The binder covered a helical face of the dimerisation/phosphoacceptor domain of a histidine kinase from an Acidobacteriota bacterium. On this face, leucine, alanine and valine side chains formed a nonpolar patch bordered by glutamates and a histidine, next to a stretch rich in arginine.

Target sequence: MGTRDSSGGVNGGCSADFGEILRHEVNNPLTGILGNAEMLLAKRDYLPASAIERLETIAHLAVRLRETVRRLSSALELRLAG

Starting antibody Fv: VH: QVQLVQSGAEVKKPGSSVKVSCKASGGSSSNDFLSWVRQAPGQGLEWMGGIDLDFNVANYAQKFQGRVTITADESTSTAYMELSSLRSEDTAVYYCARWKLHEYSDTLDYWGRGTLVTVSS VL: DIQMTQSPSTLSASVGDRVTITCRASEGILFFLAWYQQKPGKAPKLLIYKADYLLSGVPSRFSGSRSGTEFTLTISSLQPDDFATYYCQQDFSDPYTFGGGTKVEIK

Modelled complex:
Amino acid sequence: MGTRDSSGGVNGGCSADFGEILRHEVNNPLTGILGNAEMLLAKRDYLPASAIERLETIAHLAVRLRETVRRLSSALELRLAG
Amino acid sequence: QVQLVQSGAEVKKPGSSVKVSCKASGGSSSNDFLSWVRQAPGQGLEWMGGIDLDFNVANYAQKFQGRVTITADESTSTAYMELSSLRSEDTAVYYCARWKLHEYSDTLDYWGRGTLVTVSS
Amino acid sequence: DIQMTQSPSTLSASVGDRVTITCRASEGILFFLAWYQQKPGKAPKLLIYKADYLLSGVPSRFSGSRSGTEFTLTISSLQPDDFATYYCQQDFSDPYTFGGGTKVEIK
């Protein structure tokens, strides 16, 4: 929230502000999940194969969720604008 | 076993538009992402944009923003890429390619055979 | 945008050679890297996904590896069928950018 103007300064608007806030609130924990998965995968020589597979799945799902939220917020903004 | 069938080759004049189609057949999968990738003669692969087939929302590489429109018609299983204000530099083979969003590894991807678009006066 | 810097752009090799192609991402992409093979007049063909997993049906002489943001495709003993152009692509964040390609040609 902090410094974000709801009018978006140069290029912003009400719908863009909502979508950006939604993406920000989702991206923060997803960045943490991806960072932790990466830290563990960097030590893969100490992990069983099943643990590596689960960490790779966790990372994939986090990226999928990030993309889904991006597209969902875009779809919502289109409907609210129309 | 998904097959992607693309529309035929086109010859266009500079300043005109082209609309290439890509029809999925032979199988069906939800939650697919469909990309458009082009390749100019003797050049590398260039991602142009894509469309999430569930949300019907397209994204574009910035280079093509404003000139490219990607759409999909789920009832006919056909996606479209329209490129406007054509220049000779747009002469390329245009591929559609499909990723499975539900696969945790993106292990099943399918490519069309490509559509040659030639832009000449 | 994530830039994918692929090297070399051209590589001359003989049948039986060990071939190494490198792709470097401009920022972290974890393991979200694919390798494609393309022959003239054909669409690209997926070889490797998740940096080091071989697609079913791809010969075992192909392997992938990752060190940080540097990714490597290796062909342990080049065969006549392997003379082609190879591309990397990141699928971490759109735009899903490709490397510039590496043409592997007969020496």
């Amino acid at each position: 929230m902090g410094t974000r103007d709801s009018s978006g300064g140069v290029n912003g608007g009400c719908s863009a502000d909502f979508g950006e806030i939604l993406r920000h609130e989702v991206n923060n924990p997803l960045t943490g999940i991806l960072g932790n998965a990466e830290m563990l995968l960097a030590k893969r020589d100490y992990l069983p194969a099943s643990a590596i597979e689960r960490l790779e799945t966790i990372a994939h799902l986090a990226v999928r969720l990030r993309e889904t939220v991006r597209r969902l917020s875009s779809a919502l903004e289109l409907r609210l604008a129309g | 076993q998904v097959q992607l069938v693309q529309s035929g080759a086109e010859v266009k004049k500079p300043g005109s538009s082209v609309k290439v189609s890509c029809k999925a057949s032979g199988g069906s999968s939800s939650n697919d992402f469909l990309s458009w990738v082009r390749q100019a003669p003797g050049q590398g692969l260039e991602w142009m944009g894509g469309i999430d087939l569930d949300f019907n929302v397209a994204n574009y590489a910035q280079k093509f923003q404003g000139r490219v429109t990607i759409t999909a018609d789920e009832s006919t299983s056909t996606a479209y890429m329209e490129l406007s204000s054509l220049r000779s530099e747009d002469t390329a083979v245009y591929y559609c390619a499909r990723w499975k969003l539900h696969e945790y590894s993106d292990t099943l991807d399918y490519w069309g055979r490509g559509t040659l678009v030639t832009v000449s006066s | 945008d994530i830039q994918m810097t692929q090297s070399p752009s051209t590589l001359s090799a003989s049948v039986g050679d060990r071939v190494t192609i490198t792709c470097r991402a401009s920022e972290g992409i974890l393991f979200f890297l694919a390798w494609y093979q393309q022959k003239p007049g054909k669409a690209p063909k997926l070889l490797i996904y998740k940096a080091d997993y071989l697609l079913s049906g791809v010969p075992s002489r192909f392997s992938g590896s990752r060190s940080g943001t540097e990714f490597t495709l290796t062909i342990s003993s080049l065969q006549p069928d392997d003379f082609a152009t190879y591309y990397c692509q990141q699928d971490f964040s759109d735009p899903y950018t490709f490397g510039g390609g590496t043409k592997v040609e007969i020496k």

All structures and effects on binding described here were predicted by computation, not measured. Binder residues carry H: or L: for the heavy or light chain, and target residues have no prefix. Numbering is sequential along each chain. Each step was compared with the baseline, the best design up to that point.

## Step 1: CDR-L3

L:S93D had a positive predicted effect. L:Ser93 had only grazed Arg66 and Glu67, whereas the aspartate lay against Arg66 and formed salt bridges with Arg66 and Arg70. These probably outweighed its closeness to the like-charged Glu67. Elsewhere, H:Phe55 gained contact with Arg71, and L:Lys50 lost its salt bridge to Glu56. The variant became the baseline.

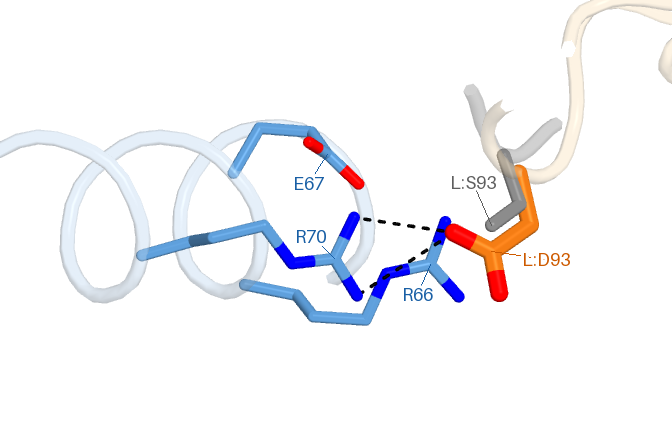
L:S93D beside Arg66, Glu67 and Arg70, with the old side chain in gray, the new one in orange and target residues in blue. In every panel, a dashed line is a polar contact in that particular model; the text counts only contacts that most of the models share.

## Step 2: CDR-H2, H3, L1 and L3

H:D52H/H:L101M/L:F32V/L:D94R was computed to be strongly unfavorable and was dropped. The model could not place the variant reliably, leaving only the old contacts to reason from. H:Asp52 and L:Asp94 had paired with Arg71 and Arg70, L:Phe32 had covered Ala59, His60 and Val63, and H:Leu101 had been peripheral. Removing acids and adding an arginine beside target arginines may have hurt, as may losing the ring.

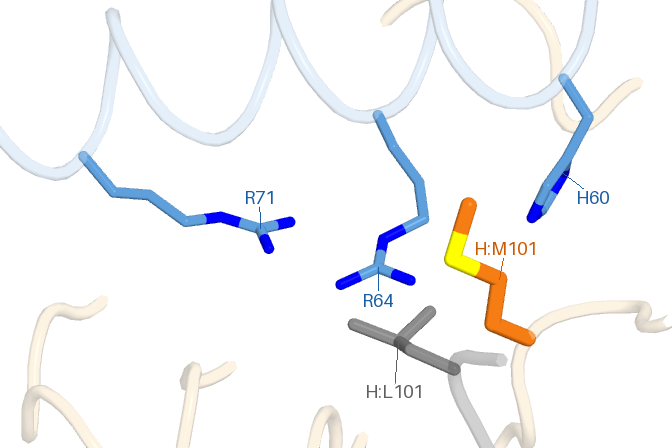
H:L101M near His60, Arg64 and Arg71, overlaid on the baseline pose.

## Step 3: CDR-H2, H3 and L1

With H:D52E/H:Y104R/L:F31I, the design was much less likely to bind, by the model, and was set aside. Its position on the target was uncertain. The mutations lengthened the acid facing Arg71, put a charge where H:Tyr104 had rested on Thr57, and removed the L:Phe31 ring from Leu41, Glu56 and Ala59. Their separate costs could not be told apart.

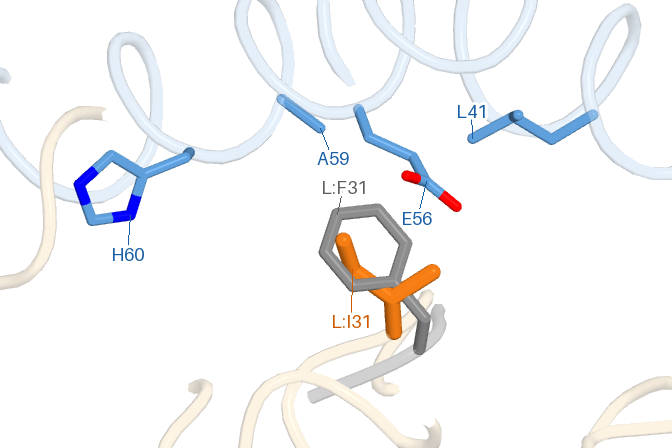
L:F31I with Leu41, Glu56, Ala59 and His60.

## Step 4: CDR-H3

The predicted effect of H:S105T was neutral, so the baseline stayed. Serine and threonine both just brushed His60, and the added methyl group found no new contact.

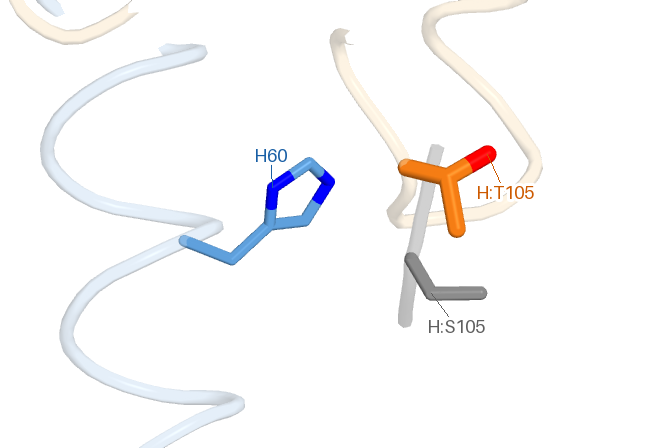
H:S105T next to His60.

## Step 5: CDR-L3

L:D94Y was computed to be unfavorable and was not kept. L:Asp94 had formed a salt bridge with Arg70 while sitting near Glu67, and the tyrosine merely skimmed Glu67. Relief from the like charge apparently did not make up for losing the polar link to Arg70.

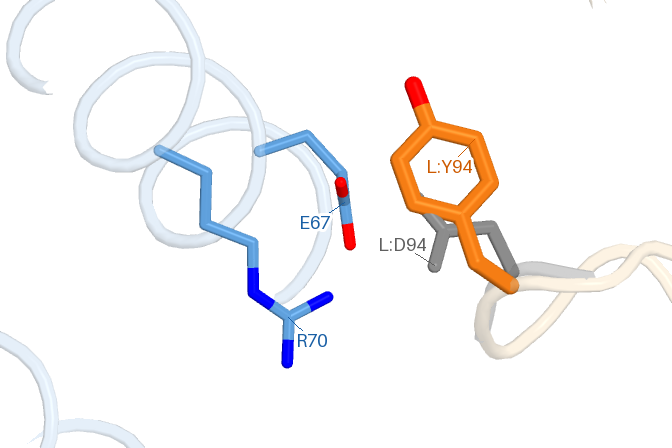
L:D94Y with Glu67 and Arg70.

## Step 6: CDR-H2, H3, L1 and L3

For H:F55E/H:S105N/L:F32N/L:D93E, the predicted effect was strongly negative, and the baseline held. No dependable binding geometry emerged. Polar side chains had replaced H:Phe55, which lay on Arg71 and Leu72, and L:Phe32, which lay on Ala59, His60 and Val63, plausibly sacrificing nonpolar burial. The longer acid facing Arg66 and Arg70, or the asparagine near His60, could also have contributed.

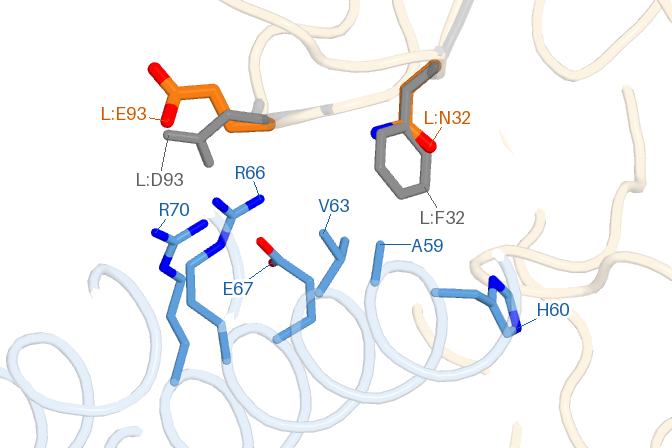
L:D93E and L:F32N overlaid on the baseline pose, with Ala59, His60, Val63, Arg66, Glu67 and Arg70.

## Step 7: CDR-L3

L:F92N made the design far less likely to bind, by the model, and was discarded. The asparagine retained the backbone hydrogen bond to Arg66 but lost the ring's contacts with Leu34 and Val63. A new hydrogen bond from H:Asn31 to Arg64 did not compensate. Since this mutation came alone, it pointed to nonpolar side-chain packing as a major contribution of L:Phe92.

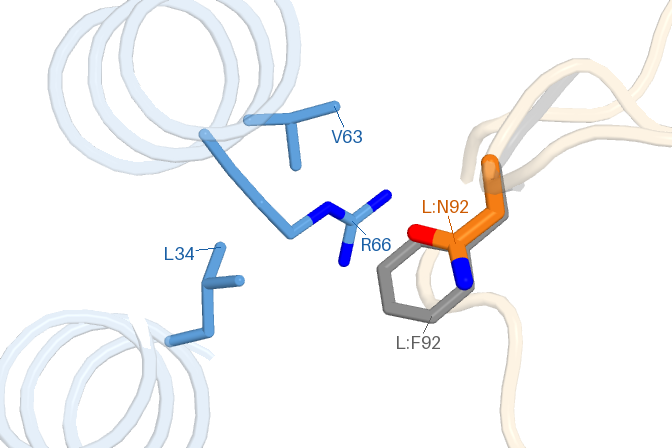
L:F92N with Leu34, Val63 and Arg66.

## Step 8: CDR-H3 and L3

H:D106G/L:F92I/L:D93S had a large negative predicted effect and went no further. L:Ile92 reached Val63 but lacked the Leu34 contact and the backbone hydrogen bond to Arg66. Restoring L:Ser93 gave up the salt bridges to Arg66 and Arg70, and H:Gly106 lost a light touch on His60. L:Asp94 gained a salt bridge to Arg71, while H:Phe55 slipped off that residue. The CDR-L3 losses seemed the likeliest cause, in line with steps 1 and 7.

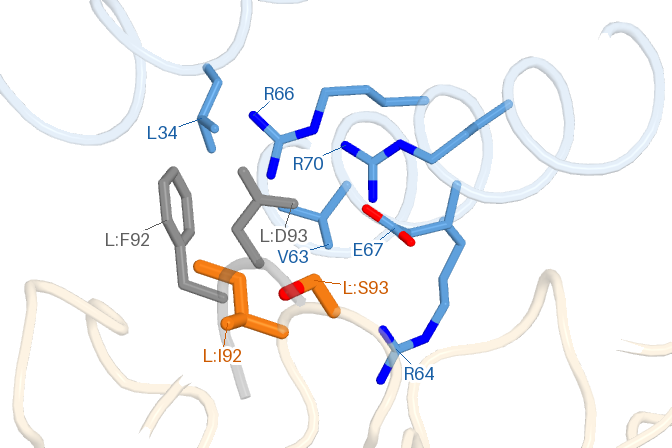
L:F92I and L:D93S with Leu34, Val63, Arg64, Arg66, Glu67 and Arg70.

## Step 9: CDR-H1, H3 and L1

H:F33D/H:Y104G/H:S105T/L:L30M was computed to be favorable and became the baseline. Where H:Phe33 had only grazed Arg71, the aspartate formed a salt bridge. The flexible L:Met30 added Ala37 to the leucine's contacts with Leu34 and Glu38. H:Gly104 gave up most of the contact with Thr57, while H:Thr105 settled against His60.

Around Arg71, H:Asn59 moved into contact and hydrogen-bonded to it and to Glu67. H:Asp52 lost its salt bridge there, and H:Phe55 left Arg71 and Leu72. No single mutation could be credited, although H:S105T alone had been neutral, suggesting that any benefit from it depended on the others.

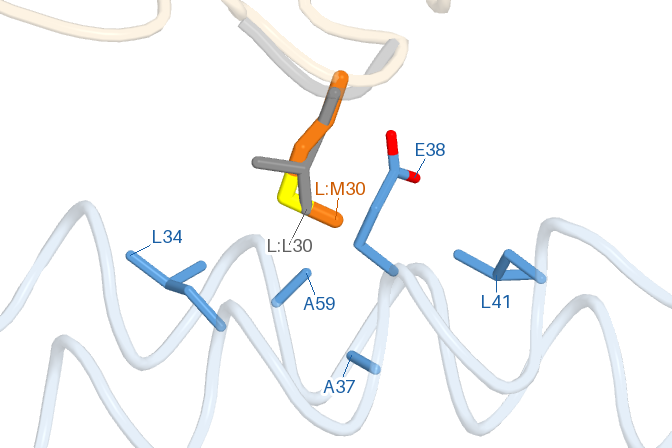
L:L30M with Leu34, Ala37, Glu38, Leu41 and Ala59.

## Step 10: CDR-H2, L1 and L2

The model rated H:G50F/H:N59D/L:F31V/L:K50L much less likely to bind, and it was not adopted. The complex was too uncertain to read contacts from. In the baseline, H:Gly50 had sat at the edge of Arg71, H:Asn59 had linked Glu67 and Arg71, L:Phe31 had covered Leu41, Glu56 and Ala59, and L:Lys50 was again paired with Glu56. Crowding near Arg71, repulsion from Glu67 and lost light-chain contacts were all possible causes.

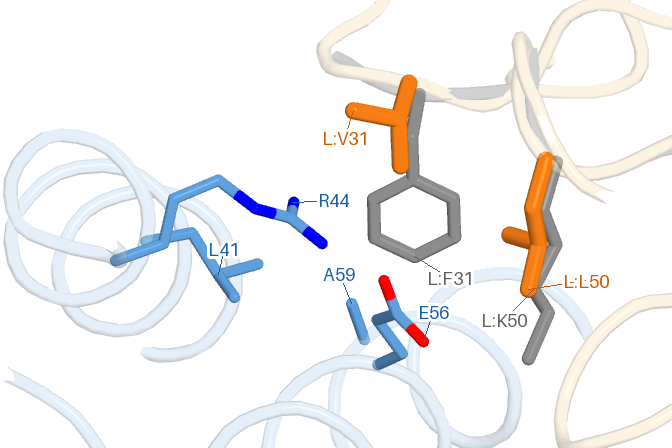
L:F31V and L:K50L overlaid on the baseline pose, with Leu41, Arg44, Glu56 and Ala59.

## Step 11: CDR-H3, L1 and L3

H:G104R/L:F31L/L:D93E was computed to be highly unfavorable, leaving the baseline in place. L:Leu31 touched Glu56 but no longer reached Leu41 or Ala59. L:Glu93 kept its charge yet lost the salt bridges to Arg66 and Arg70, hinting that side-chain length mattered. H:Arg104 found no lasting partner, where glycine had skirted Thr57 and His60. The H:Asn59 hydrogen bonds and the packing of H:Thr105 also disappeared, although H:Phe55 returned to Leu72.

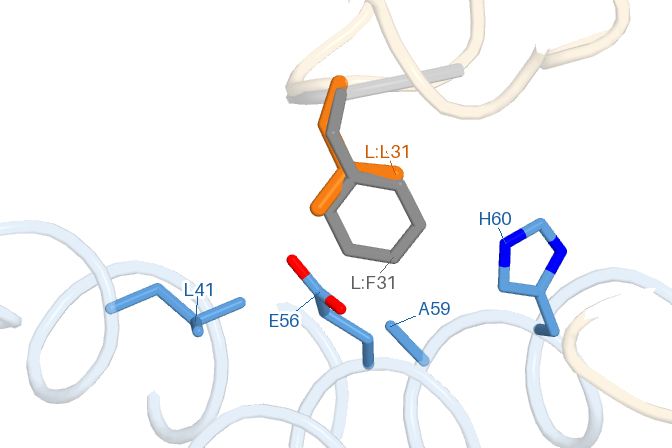
L:F31L with Leu41, Glu56, Ala59 and His60.

## Step 12: CDR-H2 and L3

H:N56Q/H:V57L/L:D94S was more likely to bind, by the model, and was carried forward as the baseline. L:Ser94 exchanged the aspartate's salt bridge for hydrogen bonds to Glu67 and Arg70. A neutral hydroxyl can serve an acid and a base without repelling either, which may have suited this spot. H:Leu57 stayed on Arg71 and reached Leu72 instead of Ala75, while H:56 made no stable contact before or after. The gain belonged to the set as a whole.

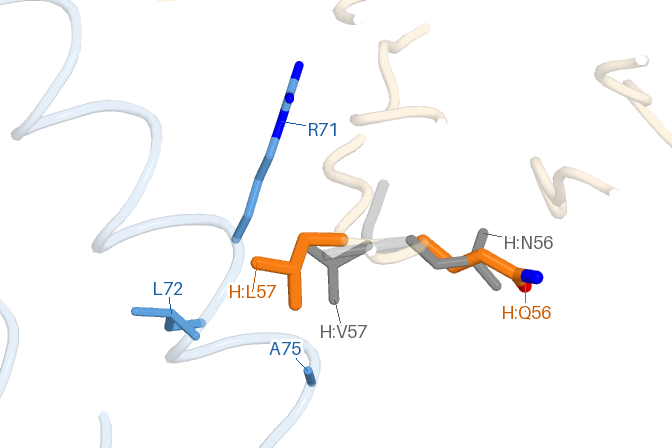
H:V57L and H:N56Q near Arg71, Leu72 and Ala75.

## Step 13: CDR-H3

H:D106E left predicted binding essentially unchanged and was not retained. In this baseline, H:Asp106 lay against His60, hydrogen-bonded to it through backbone and side chain, and formed a salt bridge with Arg64. Glutamate reproduced all of this, so the site seemed to accept either length of acid.

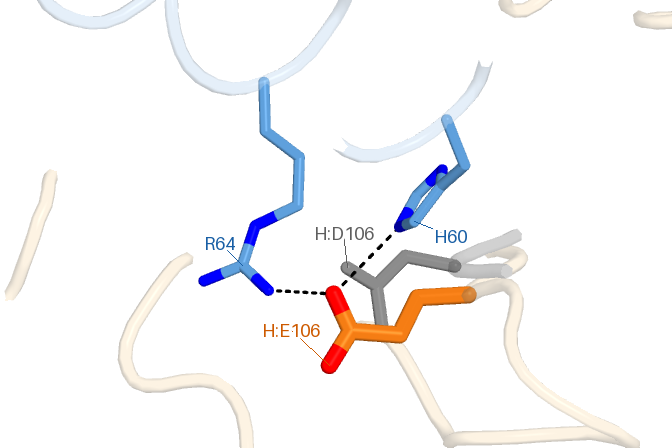
H:D106E with His60 and Arg64.

## Step 14: CDR-L3

The predicted effect of L:S94L was negative, and the serine was kept. Leucine leaned on Glu67 but could not replace the hydrogen bonds to Glu67 and Arg70. H:Asp33 also ended up near the like-charged Glu67. Together with step 5, this suggested that L:94 needed a small polar group able to engage Arg70.

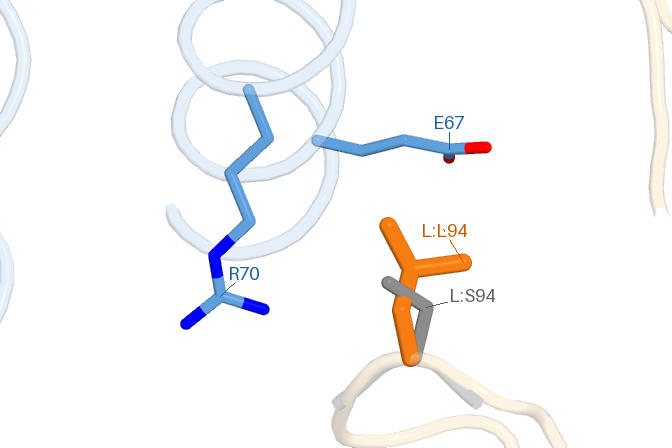
L:S94L with Glu67 and Arg70.

## Step 15: CDR-L1 and L3

L:F31L/L:F32G/L:F92Y/L:S94D was computed to be very unfavorable and was rejected. The model found no trustworthy arrangement of the complex. The mutations altered the phenylalanines that had covered Leu34, Leu41, Ala59 and Val63, and put an acid back beside Glu67. Stripping the CDR-L1 rings was a plausible cause, and the tyrosine at L:92 could not be judged separately.

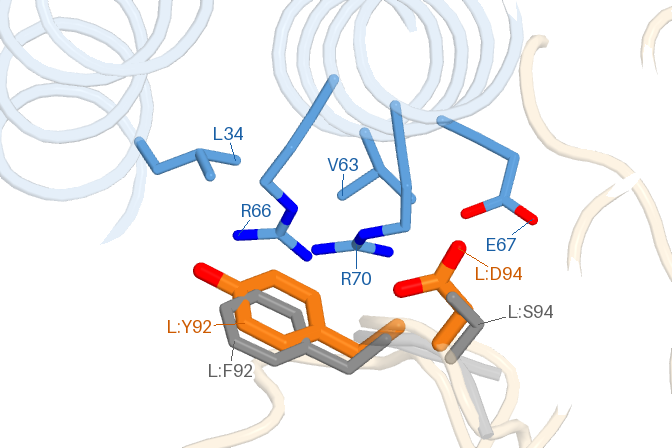
L:F92Y and L:S94D overlaid on the baseline pose, with Leu34, Val63, Arg66, Glu67 and Arg70.

## Step 16: CDR-H2

With H:D52N, the design was about as likely to bind, by the model, so the baseline stood. Both side chains made only glancing contact with Arg71, and the charge was probably dispensable now that H:Asp33 supplied the salt bridge. Farther away, L:Met30 lost Leu34 and the framework residue L:Arg66 lost its salt bridge to Glu38, with no evident net cost.

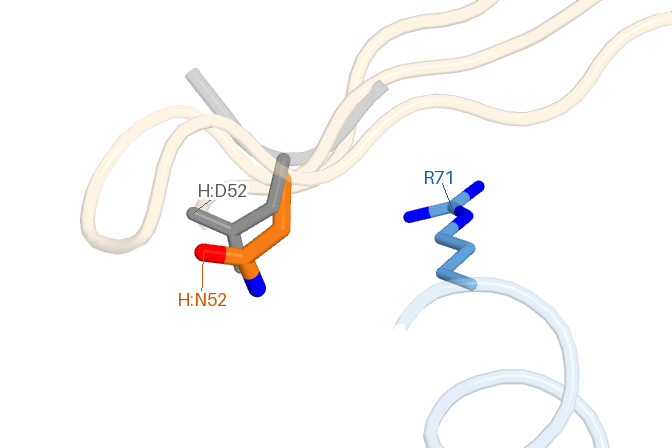
H:D52N beside Arg71.

## Step 17: CDR-H2

H:L57W was computed to be neutral and was not taken up. Tryptophan kept the contacts with Arg71 and Leu72 and extended to Ala75, while L:Met30 lost touch with Ala37. This edge of the interface appeared to have room for a large ring without rewarding it.

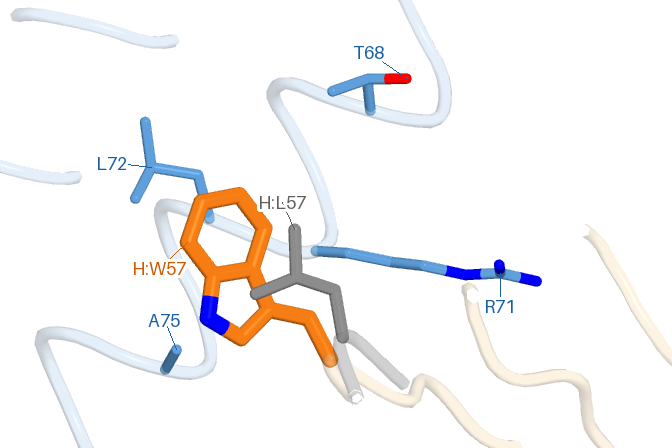
H:L57W with Thr68, Arg71, Leu72 and Ala75.

## Step 18: CDR-H3, L1 and L3

H:G104W/L:M30I/L:F32I/L:Y96S had a strongly negative predicted effect and was dropped. L:Ile30 held Glu38 but lost Leu34 and Ala37, and L:Ile32 held Val63 but lost Ala59 and His60. L:Ser96 lacked the tyrosine's hydrogen bond to Glu67, and L:Ser94 lost its own bond to that residue. H:Trp104 gained contact with Thr57, but H:Thr105 and H:Asp106 no longer nestled against His60, perhaps because the bulky ring displaced the loop.

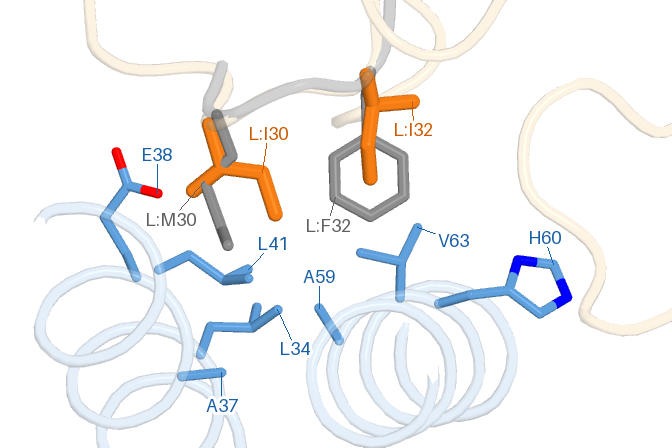
L:M30I and L:F32I with Leu34, Ala37, Glu38, Leu41, Ala59, His60 and Val63.

## The resulting design

The best design came from step 12 and combined the mutations of steps 1, 9 and 12: H:F33D/H:N56Q/H:V57L/H:Y104G/H:S105T/L:L30M/L:S93D/L:D94S. By the model, it was far more likely to bind than the starting antibody, and its interface was predicted with confidence.

Final sequence: VH: QVQLVQSGAEVKKPGSSVKVSCKASGGSSSNDDLSWVRQAPGQGLEWMGGIDLDFQLANYAQKFQGRVTITADESTSTAYMELSSLRSEDTAVYYCARWKLHEGTDTLDYWGRGTLVTVSS VL: DIQMTQSPSTLSASVGDRVTITCRASEGIMFFLAWYQQKPGKAPKLLIYKADYLLSGVPSRFSGSRSGTEFTLTISSLQPDDFATYYCQQDFDSPYTFGGGTKVEIK

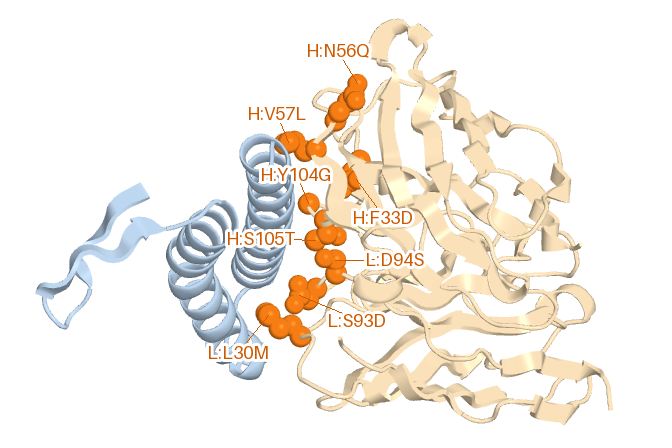
The whole final complex, with the target in pale blue, the binder in pale orange and side chains that differ from the start as orange spheres.

## What the predictions favored

On the nonpolar patch, the predictions favored phenylalanines at L:31, L:32 and L:92, together covering Leu34, Leu41, Ala59, His60 and Val63, with L:Met30 alongside. The evidence was clearest for L:92, which was mutated alone. Every variant altering L:31 or L:32 fared much worse, but each carried other mutations too.

On the charged stretch, they favored a short acid at L:93 for Arg66 and Arg70, and a small polar residue at L:94 between Glu67 and Arg70. The best design met Arg71 with H:Asp33 and H:Asn59, and Glu67 with H:Asn59 and L:Tyr96. L:Lys50 and L:Tyr53 engaged Glu56, and L:Arg66 paired with Glu38. Either acid served at H:106 against His60 and Arg64, as did leucine or tryptophan at H:57 against Arg71 and Leu72.

The changes to avoid, by the model, were smaller or polar replacements for the light-chain phenylalanines and bulky hydrophobic residues at L:94. Glutamate at L:93 and arginine or tryptophan at H:104 also looked risky, though they appeared only in combinations.